The target is a bacterial Toll/interleukin-1 receptor domain-containing protein.

Target sequence: MTYAAFISHATEDKDDLVRPLADILQRLGHTIWYDEFQLRVGDSLRRSIDKGLASSQFGIVVLSPSFFAKQWPQYELDGLVAKEIAGGKVILPLWHKISKDEVLAYSPTLADKVALNTASYSIDELGAALSNVLKGT

Starting binder sequence: SYEAVFAQLSGREQRIFDRLRDGVASGDYPDLERIARRDAYLVAQFFVVVQLHIPAGSAFGRRAQRAWRRIMRAAQ

Modelled complex:
């Protein structure tokens, strides 16, 4: 099965963001893969992203305090940025409940990437915009 | 607003967003495709920002949807 997108996230962000966002995208006709992409301490971020991109054109990665609390090594965070280019596949970071200064403290590379912030847009607004981008695939 | 997002970008990102806006407006799909091959992330972000801030029914909004479809087809 091919998905429009997967949503990689810390389990703590599932109820307040990921499930509602996925529900909106699914109502708009997209197949969204997120239950298998709950990140826990000790997981390989690289393997999780590679798994998602094998069957999806887009990966949404929720960058939140809970995400960074899983304590990823720098090479995995740096590799996350590098993977958005390969094969026309796209990783879209989504900042959730976190400031640029907080992201910078964890990863200067991620902090330098333009990213959407859930403080700036409702979930409905994000879902509609992402849906139109996904339709282009 | 689009201008508020634009103001937060680095100088490099601002130059690329300006090229993308100009290419969408003029229909310069080869230039848009060249940019996308070098920075697919930034191109995707531009179109998400357009979807968030520019009415889809506007002249620019319609051109942007067409340009995005063209870019994604070319990337496959």

All structures described here are computed, and the effect of each substitution is inferred from those models rather than measured.

Step 1 applies Y41->M + L52->Y to the starting binder, and the result is predicted to bind much more weakly. Originally, Y41 lies against target P93, K113 and V114 and hydrogen-bonds to the V114 backbone, while L52 meets target Y121, E125 and A129. The variant adopts a different pose, with M41 at target Y121 and Y52 among target Q57, F58, V90 and T137. Either substitution could be responsible, and the starting design remains the incumbent.

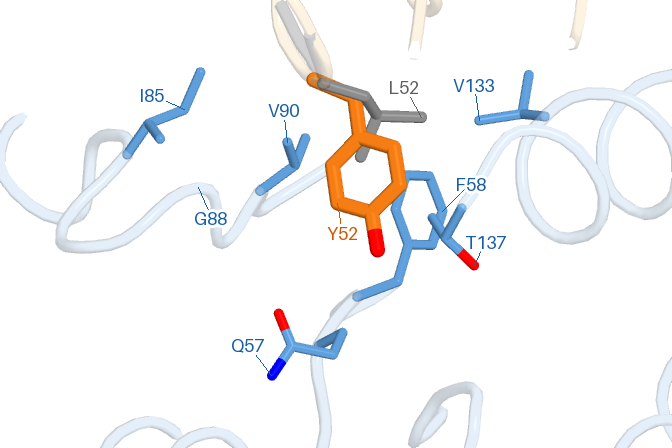
L52->Y, with the old binder overlaid on the new pose, the old side chain in gray, the new one in orange, and target residues including Q57, F58, V90 and T137 in blue. Each close-up shows one of several predicted models, with close polar atoms joined by dashes; the text follows the consensus of the predictions, so the two can differ.

In step 2, W68->Q sharply weakens predicted binding. The tryptophan on binder helix 5 covers target F58 and V133 and hydrogen-bonds to the V133 backbone. Glutamine instead bonds to the side chain and backbone of target N132. These polar contacts appear to be a poor exchange for covering a hydrophobic patch.

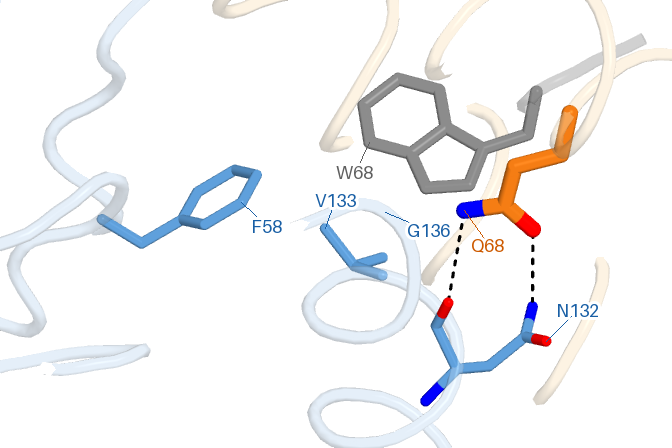
W68->Q beside target F58, N132, V133 and G136.

Step 3, H53->Y, is also predicted to bind far more weakly. At this position on binder helix 4, both histidine and tyrosine rest against target Y121 and hydrogen-bond to it, and binder Q65 even gains a bond to the target N132 backbone. The contacts do not explain the loss.

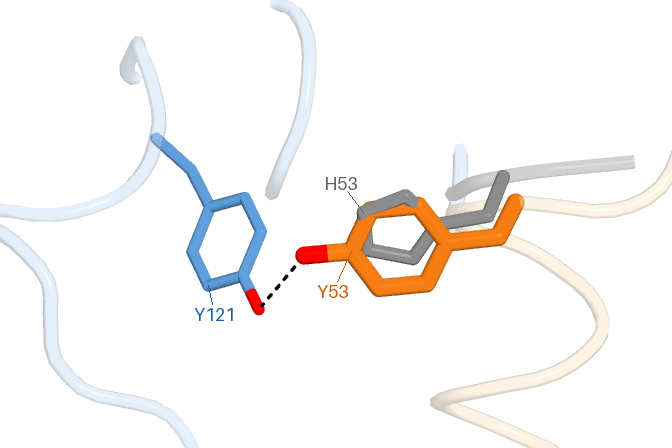
H53->Y beside target Y121.

With F47->W + M72->E, step 4 gives weaker predicted binding. On helix 4, F47 only grazes target V133, whereas W47 settles against it and bonds to the target N132 backbone. On helix 5, M72 contacts target F58 and T137, but E72 makes only glancing contacts. A carboxylate may be ill suited to the nonpolar ring of F58, although the two effects cannot be separated.

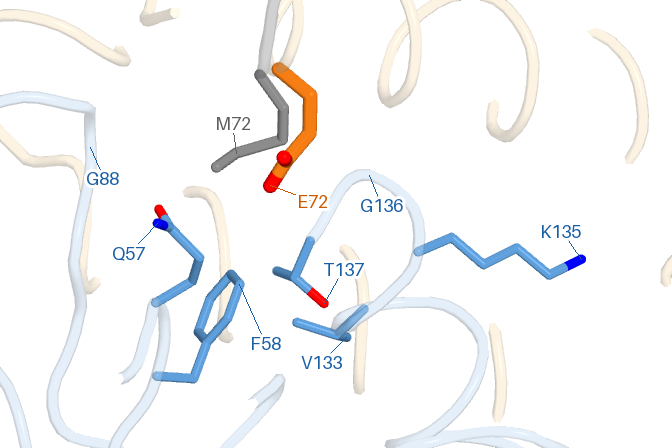
M72->E near target F58, V133, K135, G136 and T137.

Step 5 tests W68->I, which leaves predicted binding about the same. Isoleucine gives up the tryptophan's packing and hydrogen bond and only brushes target N132, V133 and G136, while binder Q76 picks up a bond to the target T137 backbone. Set beside step 2, this suggests that nonpolar character matters more at position 68 than the indole itself. The incumbent keeps W68.

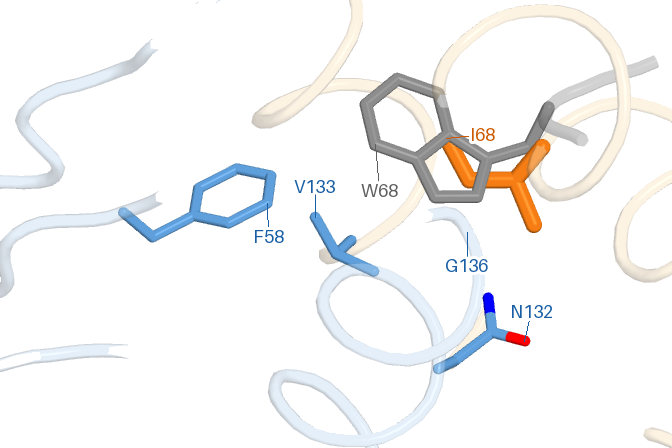
W68->I near target F58, N132, V133 and G136.

Step 6 combines Q45->N + Q51->Y, both on helix 4, and is predicted to bind more tightly. Binder residue 45 touches target V114 before and after. Q51 contacts target A129 and N132 and hydrogen-bonds to the latter; Y51 loses that bond but extends its contact to target V133. A broad ring plausibly suits this face of the target helix, though the pair alone cannot assign credit. Both substitutions enter the incumbent.

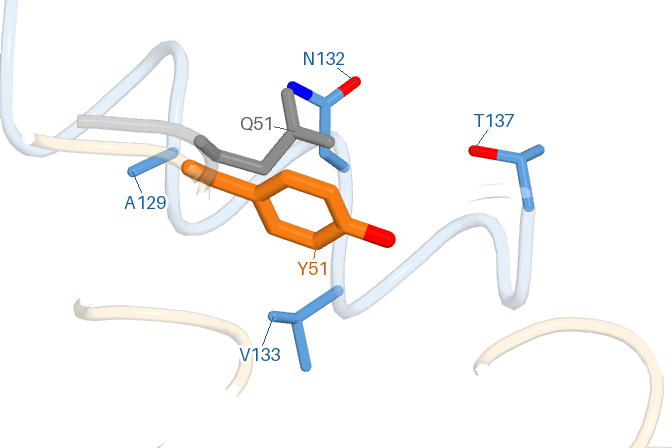
Q51->Y beside target A129, N132, V133 and T137.

In step 7, M72->R tightens predicted binding further and is carried forward. In the preceding incumbent, M72 sits among target F58, I85, G88 and G136. Arginine keeps F58 and G136, reaches target T137 and hydrogen-bonds to the target G88 backbone. Its long aliphatic stem can probably do the work of methionine while its tip donates a bond to the loop, which the glutamate of step 4 could not do.

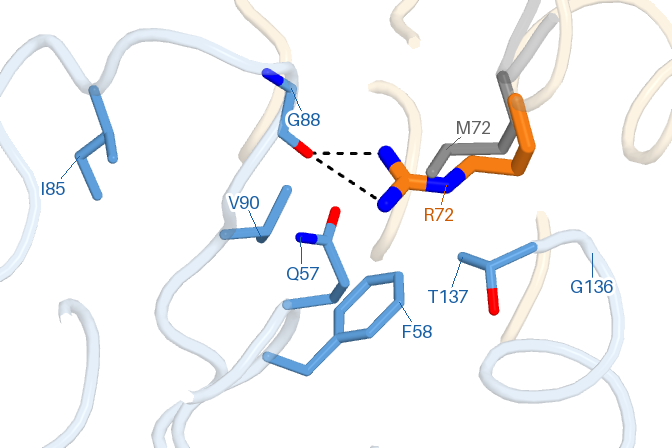
M72->R among target residues including F58, G88, G136 and T137.

Step 8, A44->R + R73->Y, yields a design predicted to bind much more weakly. Binder position 73 has no lasting contact with the target as either residue. A44, on helix 4, rests on target V90, and arginine adds contact with target F58 and a bond to the target Q57 backbone. However, binder E13 and Y41 lose interactions with target V114, and binder W68 leaves F58. The bulk of R44 may displace its neighbors, but a contribution from Y73 is not excluded.

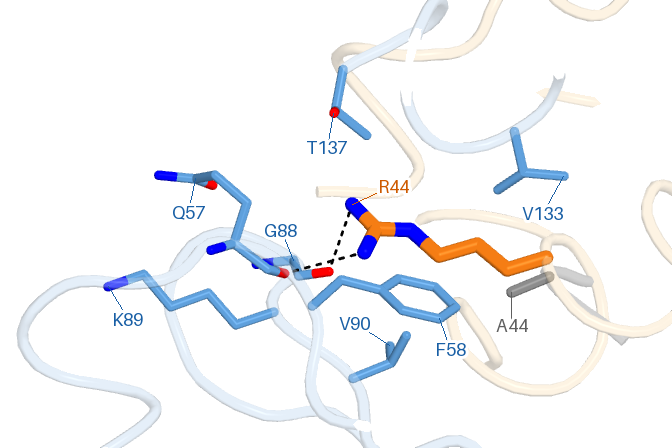
A44->R near target Q57, F58 and V90.

Step 9 restores the starting residue with N45->Q, is predicted to bind more tightly, and becomes the incumbent. Both amides touch target V114, so the small differences lie elsewhere: binder Y41 trades side-chain contact with V114 for target I91, and binder L52 leaves target L116. The longer side chain may seat helix 4 better. This result also suggests that the gain in step 6 comes from Y51.

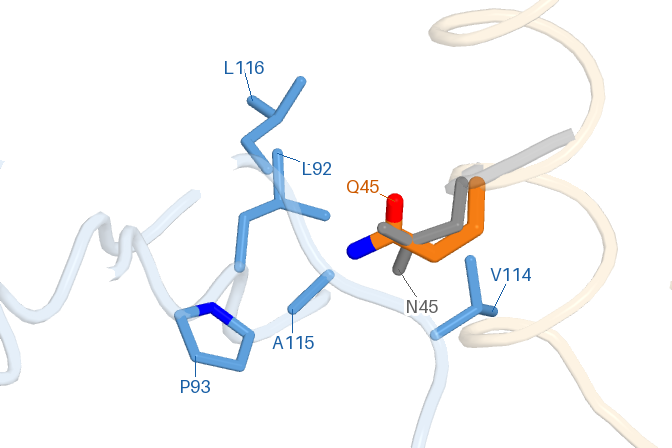
N45->Q near target L92, P93, V114, A115 and L116.

For E13->P + R69->S in step 10, predicted binding is far weaker. Neither site makes much contact: E13 skims target D112, K113 and V114, P13 skims only V114, and S69 comes lightly against target G136 and T137 where R69 had no stable partner. Elsewhere, binder Q45 gains contacts, but Y41 loses target I91 and R72 loses a hydrogen bond it makes to target Q57 in the incumbent. Proline may distort binder helix 2, though it is not tested alone.

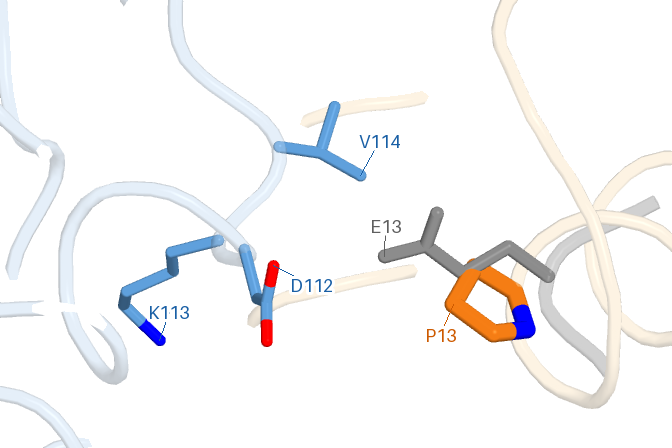
E13->P near target D112, K113 and V114.

Step 11 introduces Y51->L + R72->I, and the variant is predicted to bind much more weakly. L51 retains target N132 and V133 but no longer reaches A129. I72 touches only target G88, giving up the arginine's contacts with target F58 and G136 and its bonds to Q57 and the G88 backbone. Smaller aliphatic residues seem unable to span these sites, although the share of each is unknown.

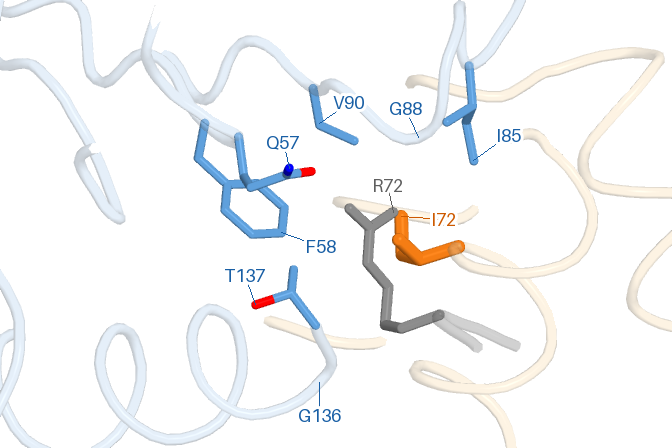
R72->I near target Q57, F58, G88 and G136.

In step 12, L52->V + H53->F lowers predicted affinity. V52 keeps target Y121 and A129 and exchanges E125 for L116. F53 still lies against target Y121 but has no group with which to hydrogen-bond. That lost bond could contribute, yet tyrosine keeps it in step 3 and is also disfavored, so the size or polarity of histidine may matter as well.

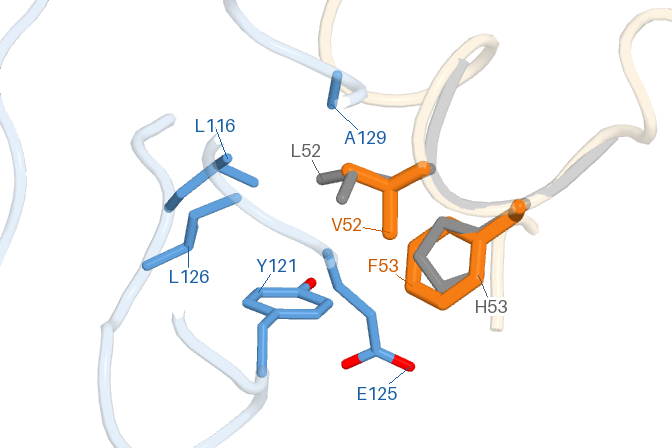
L52->V + H53->F near target L116, Y121, E125, L126 and A129.

Step 13, Q45->E, makes essentially no difference to predicted binding, and Q45 stays. Glutamate keeps target V114 and adds L92, while binder Y41 shifts from target I91 to V114. Since glutamate matches glutamine in length and asparagine is shorter, reach appears to count for more than charge at position 45.

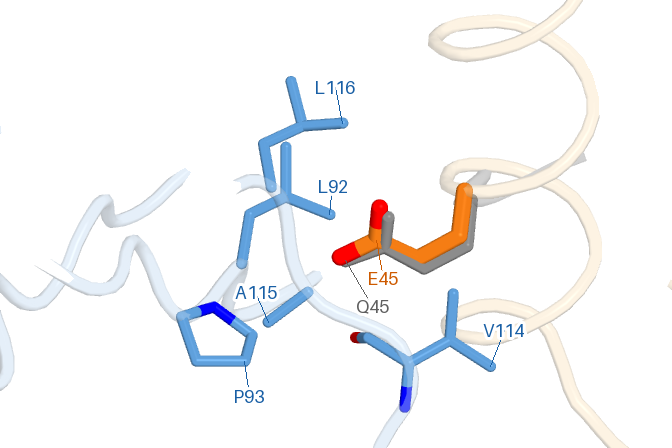
Q45->E near target L92, P93, V114, A115 and L116.

The R38->K variant of step 14 is predicted to bind about as tightly as the incumbent and is not adopted. On binder helix 3, arginine just reaches target E84, and lysine just reaches target K83 and E84. A swap that preserves charge at the rim of the interface would be expected to matter little.

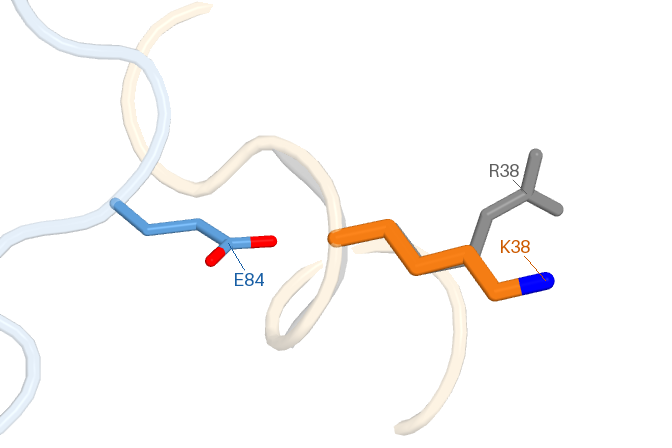
R38->K near target E84.

Step 15, A40->K + R69->W, is predicted to bind more weakly. Whereas A40 on helix 4 only grazes target V90, K40 contacts target G88 and bonds to the target I85 backbone. Binder position 69 stays clear of the target. Meanwhile, binder Y41 moves from target I91 to V114, A44 loses target V90, and R72 loses its bond to target Q57. The new peripheral contacts may come at the expense of more central ones.

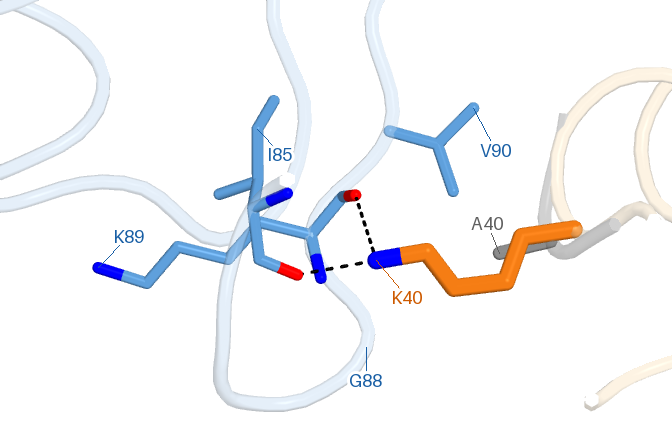
A40->K near target I85, G88, K89 and V90.

Predicted binding also weakens in step 16, with L42->F + A44->G on helix 4. F42 rests on target K113, where L42 only brushes target V114, and G44 lacks the methyl group that meets target V90. Binder L9 and Q45 both lose V114, although V48 and L52 gain target L130 and L126, respectively. Glycine could leave a gap and loosen the helix, but the phenylalanine may share responsibility.

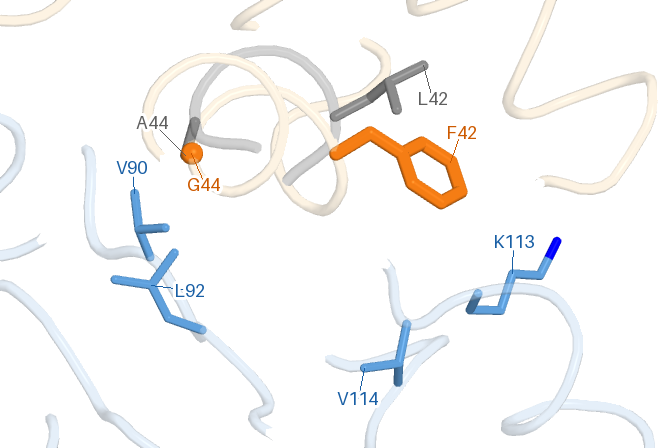
L42->F + A44->G near target V90, L92, K113 and V114.

In step 17, A44->M is predicted to bind far more weakly. Methionine extends the alanine's contact with target V90 to F58 and L92, but binder V48 loses target V133 and Y41 loses target I91. This single substitution suggests that even a hydrophobic side chain is unwelcome here if it is large, perhaps because it props helix 4 away from the target strands. Step 8 fits the same reading.

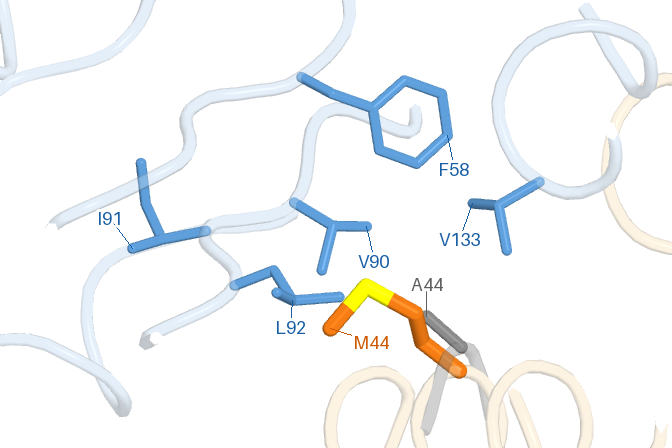
A44->M among target F58, V90, I91, L92 and V133.

Step 18, D39->Y, results in weaker predicted binding. Neither residue, in the binder loop just before helix 4, engages the target persistently. Binder Y41 loses target I91 and L52 gains target L116, but these shifts also occur without penalty in step 13, so the contacts offer no explanation. Aspartate often caps the start of a helix and may do so here.

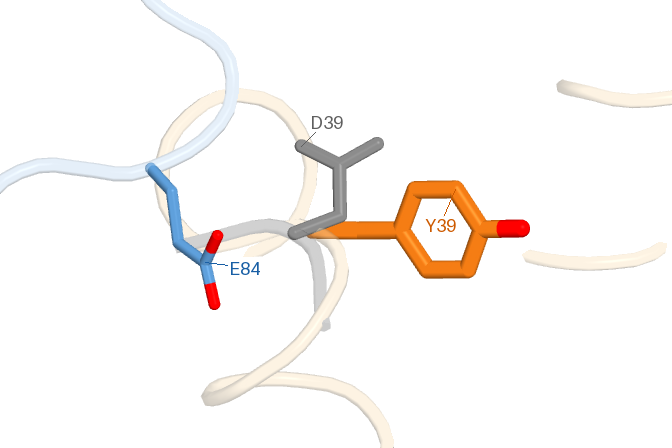
D39->Y near target E84.

The best design overall is the incumbent from step 9, which differs from the start by Q51->Y + M72->R. It is predicted to bind much more tightly than the starting binder, with a confidently modelled interface.

Final binder sequence: SYEAVFAQLSGREQRIFDRLRDGVASGDYPDLERIARRDAYLVAQFFVVVYLHIPAGSAFGRRAQRAWRRIRRAAQ

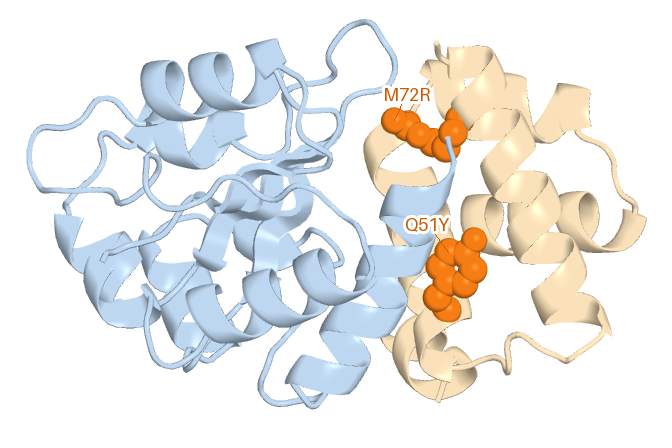
The whole final complex, with the target in pale blue, the binder in pale orange, and the side chains that differ from the start as orange spheres.

The predictions favor a binder that lays helix 4 closely across a largely hydrophobic target surface. At one end, binder Y41 contacts target V81, I91, P93 and K113 and bonds to the V114 backbone, with binder L9 and Q45 also meeting V114. Position 45 does best with the length of glutamine or glutamate, and position 44 with a small alanine against target V90. Further along, binder V48 covers target L116 and V133, an aromatic Y51 spans target A129, N132 and V133, and binder L52 and H53 meet target Y121, with histidine preferred to tyrosine at 53.

On helix 5, the models favor a nonpolar residue at position 68, either tryptophan or isoleucine, near target V133. At position 72 they favor arginine, which lies against target F58 while bonding to Q57 and the G88 backbone. They disfavor bulk at binder position 44, glutamine at 68 and tyrosine in place of D39, and, less certainly because these come in paired substitutions, shorter or acidic residues at 72, proline in helix 2, and replacing Y41 and L52 together. Added contacts alone do not ensure tighter predicted binding, particularly when they displace those already in place.